# Reshaping a minibinder for an archaeal ACT domain protein

The target, an ACT domain-containing protein from a Candidatus Bathyarchaeota archaeon: MITAVKRARVTYTPKTEYQKIVAESRITLRTDVAKISIEKTRRSLEKARLISADFPEAFFQVLEGASTLTLITDEGIFDEVRSIFKKEEILGEKRNLAALIVQSPHEIVDTPGCIVAFYNPISRAHINIEETVSCFTETIIVLRMEDAAKAFSILSDLIFRMRKDLH

The starting minibinder: DDEAALAVFREFIRIFAERFPGEAPEFDPEELRLVFRSPDFRITLEKDNGQFILTMEFNNGSRVRLIPSDSDFLIEVFRELLAKVAR

Here is the predicted structure of the unmutated complex.
């Protein structure tokens, strides 16, 4: 029965293009991650920029919102990073996190719907996402440490399955 | 500590022998680096700057990598990853 799905294929990203992007993706799980959210001001943004220079080998991400900076760091530098900011600047913090980092082929930038391939299976597993960011070809998903192994297994299975389906 | 690190590498070798009888990874105890190569994928375990890094890379360029919190977590995830691949 070959005719039932012709119209659906025309309106969506071709399945093989989507599968190829996922199958060629690279994922990294980093454990021992923490986050801190800070009031965004000229001074706090300036302080955040200096941190990456002071800890060049550490995992460190700055998520700049309209009124908030969220810093995602290795646990090992978290106390030092927090000490840079005044208590009244700190909006919240959370420790015992992990980061799933997905690096995808360049084509993901122009492929509609492909980004949700990584979010959907995590959401269906009822895993809470603490933070997420997409920057060009890179997607970072921050999770609780207790969910890290399961989330990593889910995305690894996705990549392995898409890889096998293309052969 | 080098002795604790060597215990992790020995456990990896044991797990490999269970999964792929008759095959052994190449282990360099001076560099703290273990590599297993097959036609389809490569697995590398290394300890660099006090941190273990586990990498499984496939010939199409896809990769899954773990930078773990501790050796028990590393070993558990490694068993699961190894079970997902054939040969």

The binder's fifth strand pairs with the target's backbone from S25 to T31. Its second helix rests against the target helix bearing F152 and F160, while its loops reach target R163. All structures and binding effects here are computed, not measured.

## S62Q

Binder S62, on the pairing strand, touches target E24. Does S62Q improve binding?

Prediction: No, it is a large regression. No reliable complex emerges, perhaps because glutamine needs too much room.

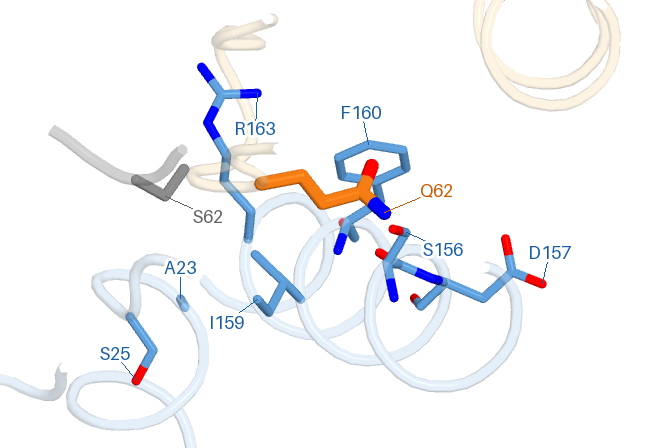
S62Q overlaid on the earlier pose near target A23 and R163, with the old side chain gray, the new orange and target residues blue. The close-ups each come from a single predicted structure, whose polar contacts are dashed; some don't hold up in repeat predictions, and the text doesn't count them.

## F58G/R63F/R65Y

Binder F58 contacts target F160 and R163, while strand residues R63 and R65 lie against target R26 and T28. Do these substitutions cost affinity?

Prediction: Yes, it falls sharply. The variant has no convincing placement, and lost F58 packing may contribute.

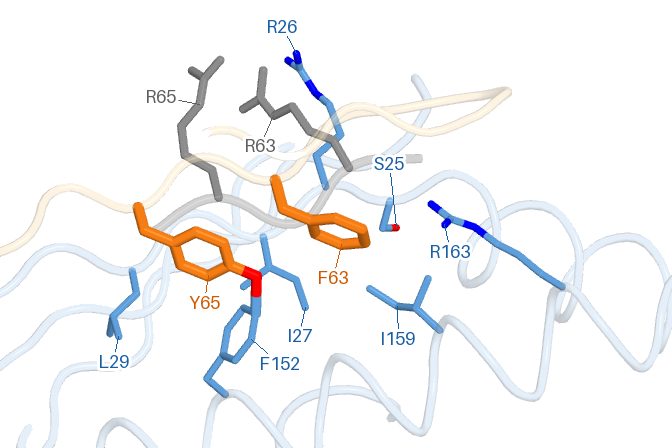
R63F and R65Y near target R26, I27 and L29.

## P68Q

Binder P68 ends the pairing strand, grazing target T31 and D32. What does P68Q do?

Prediction: It impairs binding. Glutamine hydrogen-bonds to T31, but binder S69 trades its backbone bond to T31 for a bond to D32. The long side chain may displace the loop.

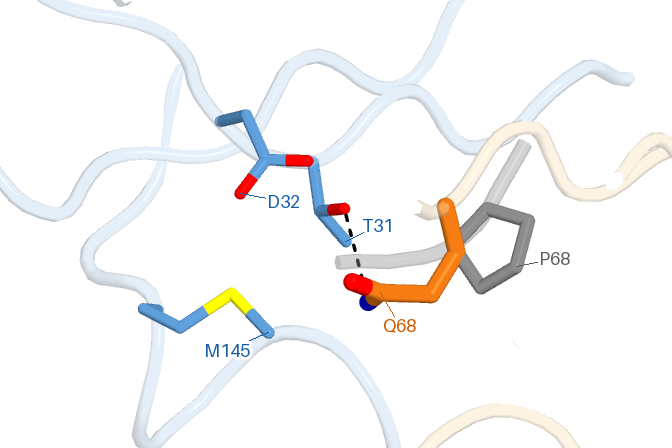
P68Q beside target T31 and D32.

## I67V/S69R/K84Q

Binder I67 and S69 bond to target T31 through their backbones, and helix residue K84 forms a salt bridge with target D157. Is this variant worth pursuing?

Prediction: No, it binds far worse. Without a dependable structure, the cause is unclear.

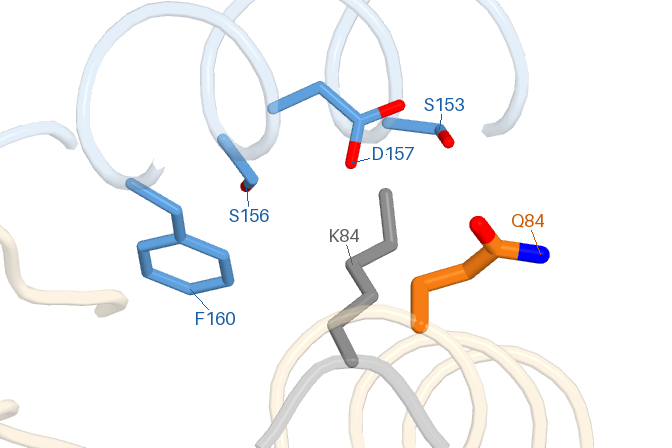
K84Q overlaid on the earlier pose near target S153 and D157.

## M56E/G61M/R65S

Binder M56 brushes target F160, G61's backbone bonds to target R26, and R65 leans on target T28. Does this combination improve binding?

Prediction: No, it is a major regression. Docking is uncertain; charge near F160 or bulk at position 61 could be responsible.

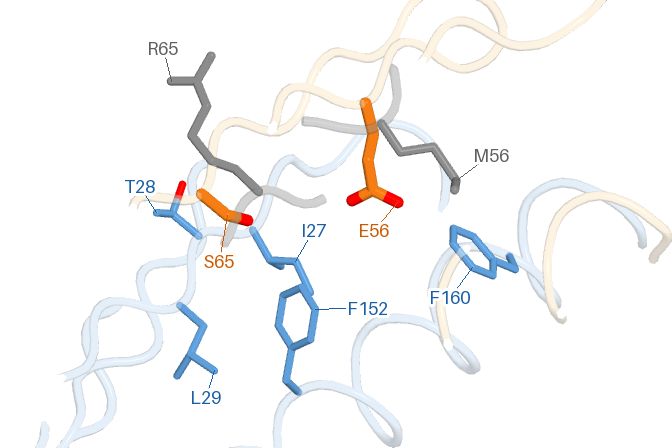
R65S and M56E overlaid on the earlier pose near target T28 and F160.

## D40A/F58I/K84V

Binder D40 and K84 form salt bridges with target R163 and D157, respectively, and F58 meets target F160. Do we lose affinity by replacing them?

Prediction: Yes, a great deal. No trustworthy complex forms, possibly because both charge pairs and an aromatic ring disappear together.

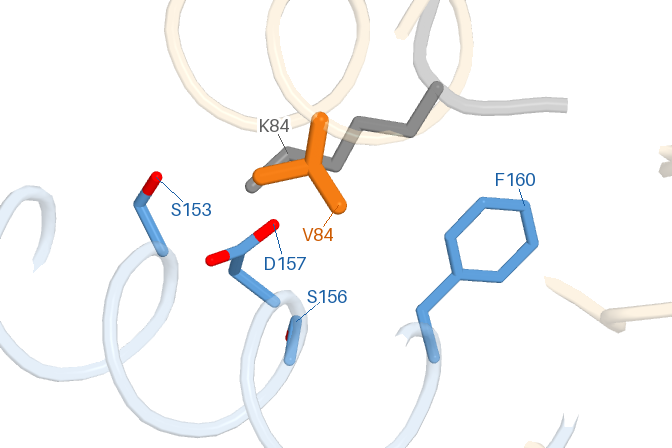
K84V near target D157 and F160.

## R63M

Binder R63 hydrogen-bonds to target Q103 and lies against target R26, another positive residue. How does R63M affect binding?

Prediction: It enhances binding. Methionine gives up the Q103 bond but keeps the R26 contact and backbone pairing with target I27, probably benefiting from reduced repulsion. This becomes the best design so far.

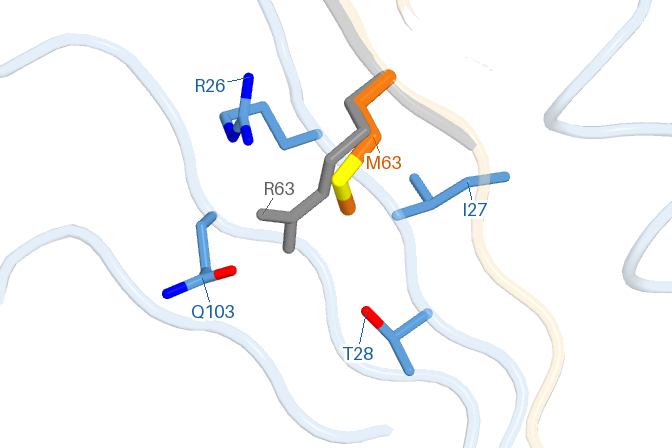
R63M beside target R26 and Q103.

## E57D

Binder E57, on the fourth strand, forms a salt bridge with target R26. Is E57D worth pursuing?

Prediction: Not for binding, which is essentially unchanged. The shorter acid still reaches R26. We keep E57.

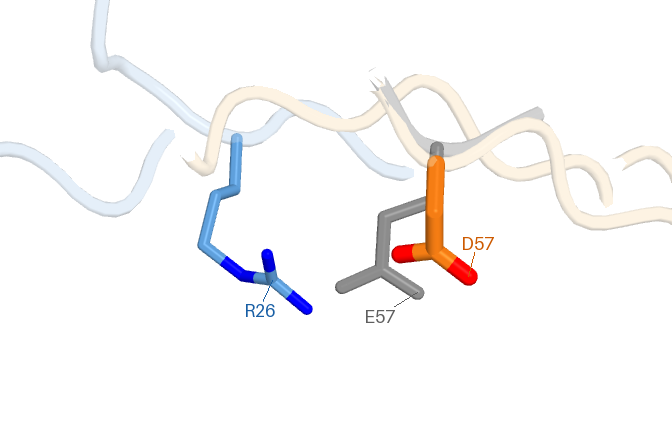
E57D beside target R26.

## F73Y/L81N/R87E

Binder helix residue F73 nestles among target L29, T31, M145 and A149, and L81 meets target F152 and F160. R87 has no stable partner. Does this variant improve binding?

Prediction: No, it regresses badly. E87 pairs with target K164, but Y73 loses T31 and M145, and N81 only skims the phenylalanines. Polar groups probably suit this greasy surface poorly.

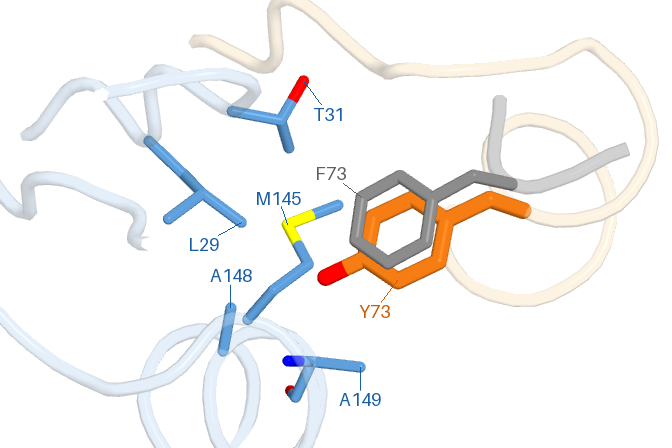
F73Y among target L29, M145 and A149.

## G61W

Binder G61 starts the pairing strand, its backbone bonded to target R26. If we make G61W, do we lose affinity?

Prediction: Yes, it drops steeply. No credible pose is found. As with the G61M combination, this spot may need glycine's size or flexibility.

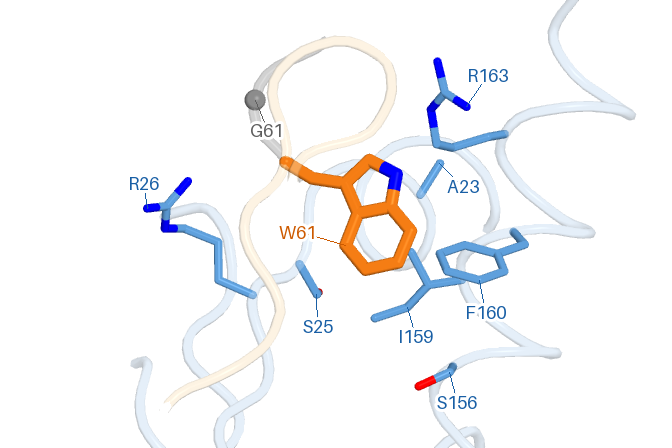
G61W overlaid on the earlier pose near target R26 and R163.

## D40N/S62A/I67M

Binder D40 pairs with target R163, S62 touches target E24, and I67 contacts target T28. What do these substitutions do?

Prediction: They leave binding about the same. The salt bridge goes, A62 retains E24, and M67 spans target T28 and R30. The bridge may be dispensable, or its loss offset. None is kept.

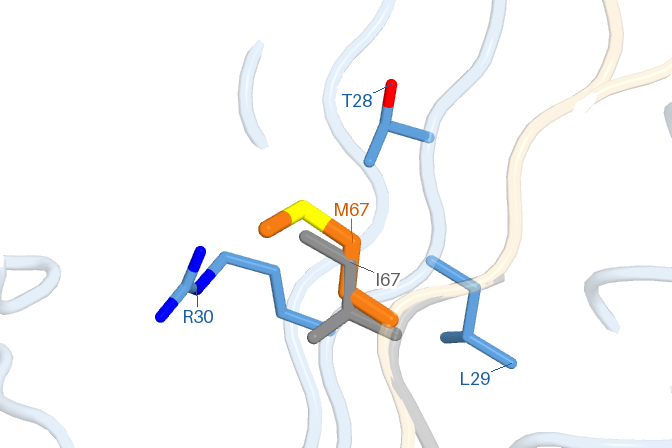
I67M beside target T28 and R30.

## S69R/K84Q/V85L

Binder S69 bonds to target T31, K84 pairs with target D157, and V85 makes no lasting contact. Is this variant worth pursuing?

Prediction: Yes, it binds better, and all three carry forward. R69 reaches target M145, Q84 hydrogen-bonds to target S153, S156 and D157, and L85 meets target F160. Broader coverage may help, though credit cannot be divided. The contacts don't explain why S69R/K84Q fared so poorly alongside I67V earlier.

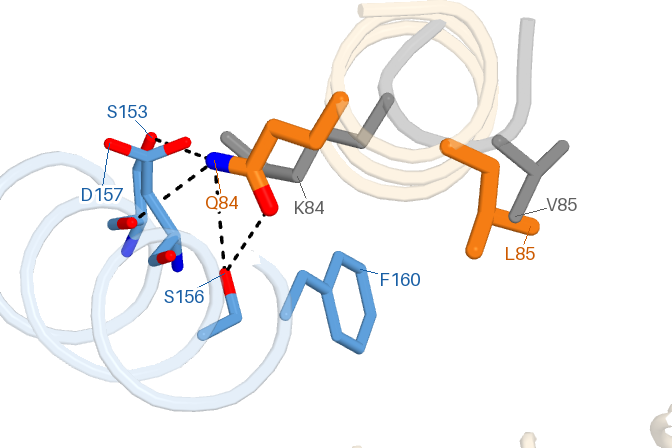
K84Q and V85L near target S153, D157 and F160.

## P68T

Binder P68 makes only glancing contact with target T31. Does P68T improve binding?

Prediction: Yes, giving a new best design so far. Threonine hydrogen-bonds to T31, and binder R69 gains contact with target D32. Glutamine also bonded to T31, so threonine's compact, strand-friendly shape may be the difference, although the neighboring residue has changed too.

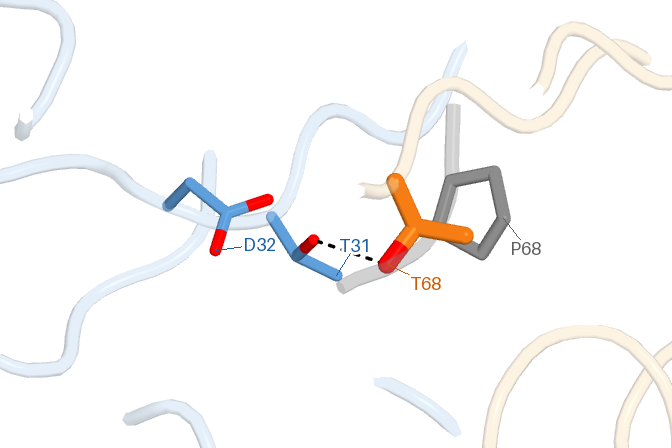
P68T beside target T31 and D32.

## S62G/I67V/E80T

Binder S62 touches target E24, I67 spans target T28 and R30, and E80 hydrogen-bonds to target S153. Does shrinking them cost affinity?

Prediction: No, affinity is roughly maintained. Side-chain contacts thin out, but V67 preserves the backbone pairing, which may matter more. These substitutions are set aside.

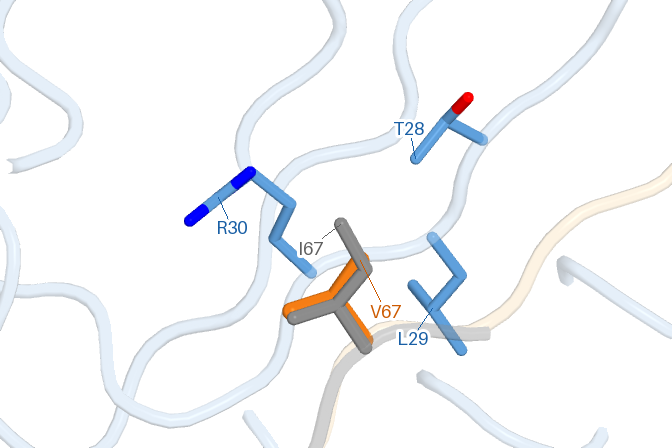
I67V beside target T28 and R30.

## S62R/L66F/Q84L

Binder S62 touches target E24, L66 meets target L29, and Q84 hydrogen-bonds along the target helix. How does this combination affect binding?

Prediction: It severely impairs binding. F66 adds contacts, but L84 cannot make glutamine's side-chain bonds. R62 presses against target R163, and binder D40 and E57 lose their salt bridges. Crowding and repulsion may contribute.

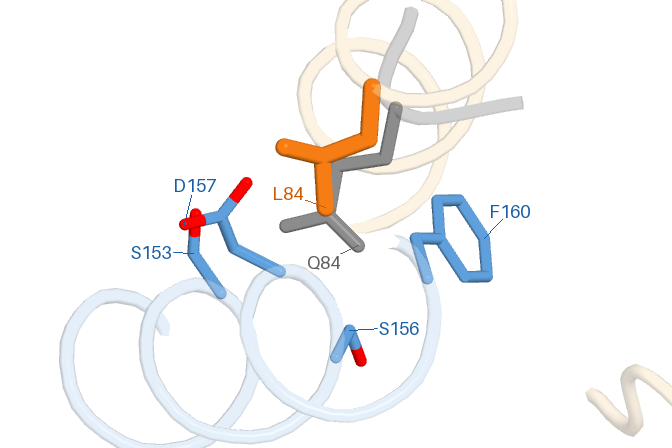
Q84L near target S153, S156 and D157.

## R65Y

Binder R65 pairs with target I27 and L29 and leans on T28, close to positively charged target R26. Is R65Y worth pursuing?

Prediction: No, it binds much worse. Tyrosine keeps the pairing and T28 contact, but binder E57 loses target R26 and M63 loses its backbone bond to target S25. The ring may unsettle its neighbors, outweighing any relief from repulsion.

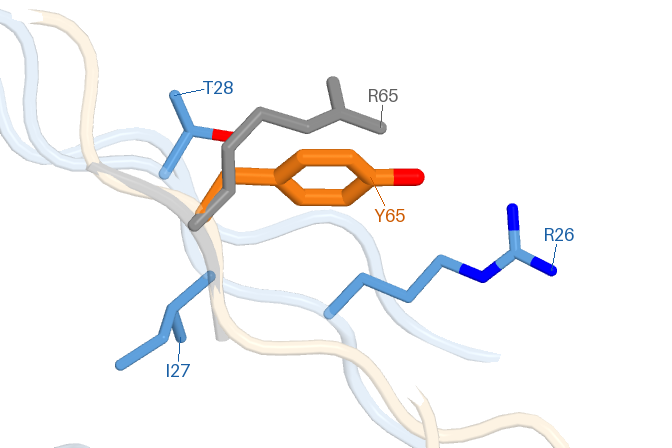
R65Y near target R26 and T28.

## E57R/F73Y/Q84W

Binder E57 pairs with target R26, F73 sits between target L29 and A149, and Q84 bonds to target S153, S156 and D157. Does this variant improve binding?

Prediction: No, it is a large step back. R57 has no steady partner, Y73 retains only target M145, and W84 loses the serine hydrogen bonds. Any of these could contribute.

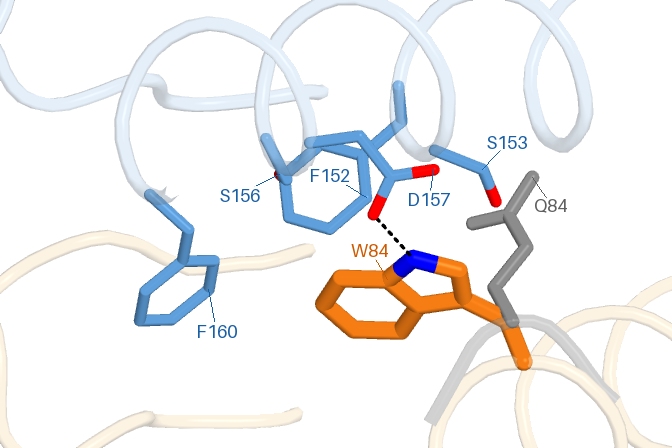
Q84W near target F152 and D157, with the old binder overlaid on the new pose.

## S62E

Binder S62 touches target E24, near where binder N59 and N60 hold target R163. If we make S62E, do we lose affinity?

Prediction: Yes, it falls. Glutamate forms a salt bridge with R163, but both asparagines lose their bonds to it. As with glutamine and arginine here, a long side chain seems to disrupt the local fit.

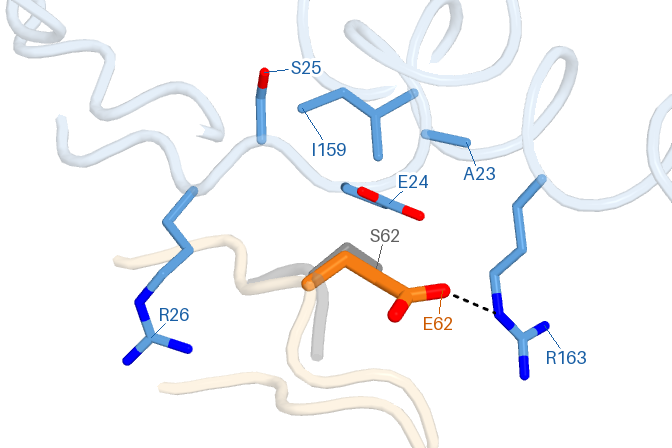
S62E near target E24 and R163.

## What this target wants

The best design overall carries R63M/P68T/S69R/K84Q/V85L and is predicted to bind far better than the start: DDEAALAVFREFIRIFAERFPGEAPEFDPEELRLVFRSPDFRITLEKDNGQFILTMEFNNGSMVRLITRDSDFLIEVFRELLAQLAR

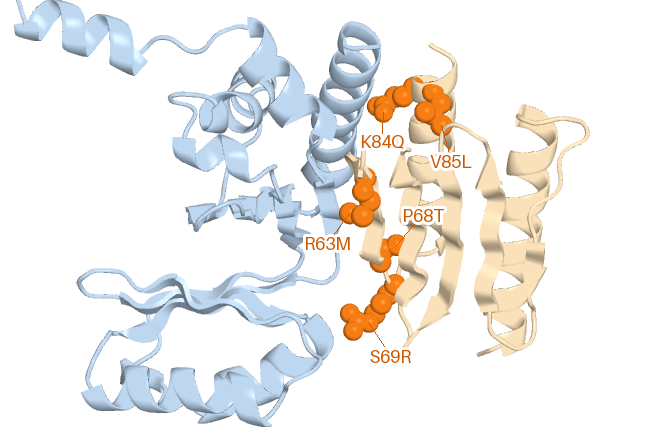
The final complex, with the target pale blue, the binder pale orange and changed side chains as orange spheres.

The predictions favor intact backbone pairing along binder positions 61–69. That strand prefers glycine at 61, a small residue at 62, neutral methionine against target R26 at 63, arginine over tyrosine at 65, and threonine at 68. Position 67 appears more forgiving. Nearby, either acid at 57 serves target R26, while binder N59 and N60 hold target R163.

Binder F58, V64, F73, V77, L81 and L85 supply hydrophobic cover for the target surface around L29, F152 and F160. At its edges, the models favor R69, Q84 and L85 as a set, with R69 ultimately pairing with target D32 and D74, and Q84 hydrogen-bonding to the target helix.

The predictions argue against bulk at 61 or 62 and, less directly, polar groups at 73 or 81. A new salt bridge or hydrogen bond may not pay if it displaces existing ones.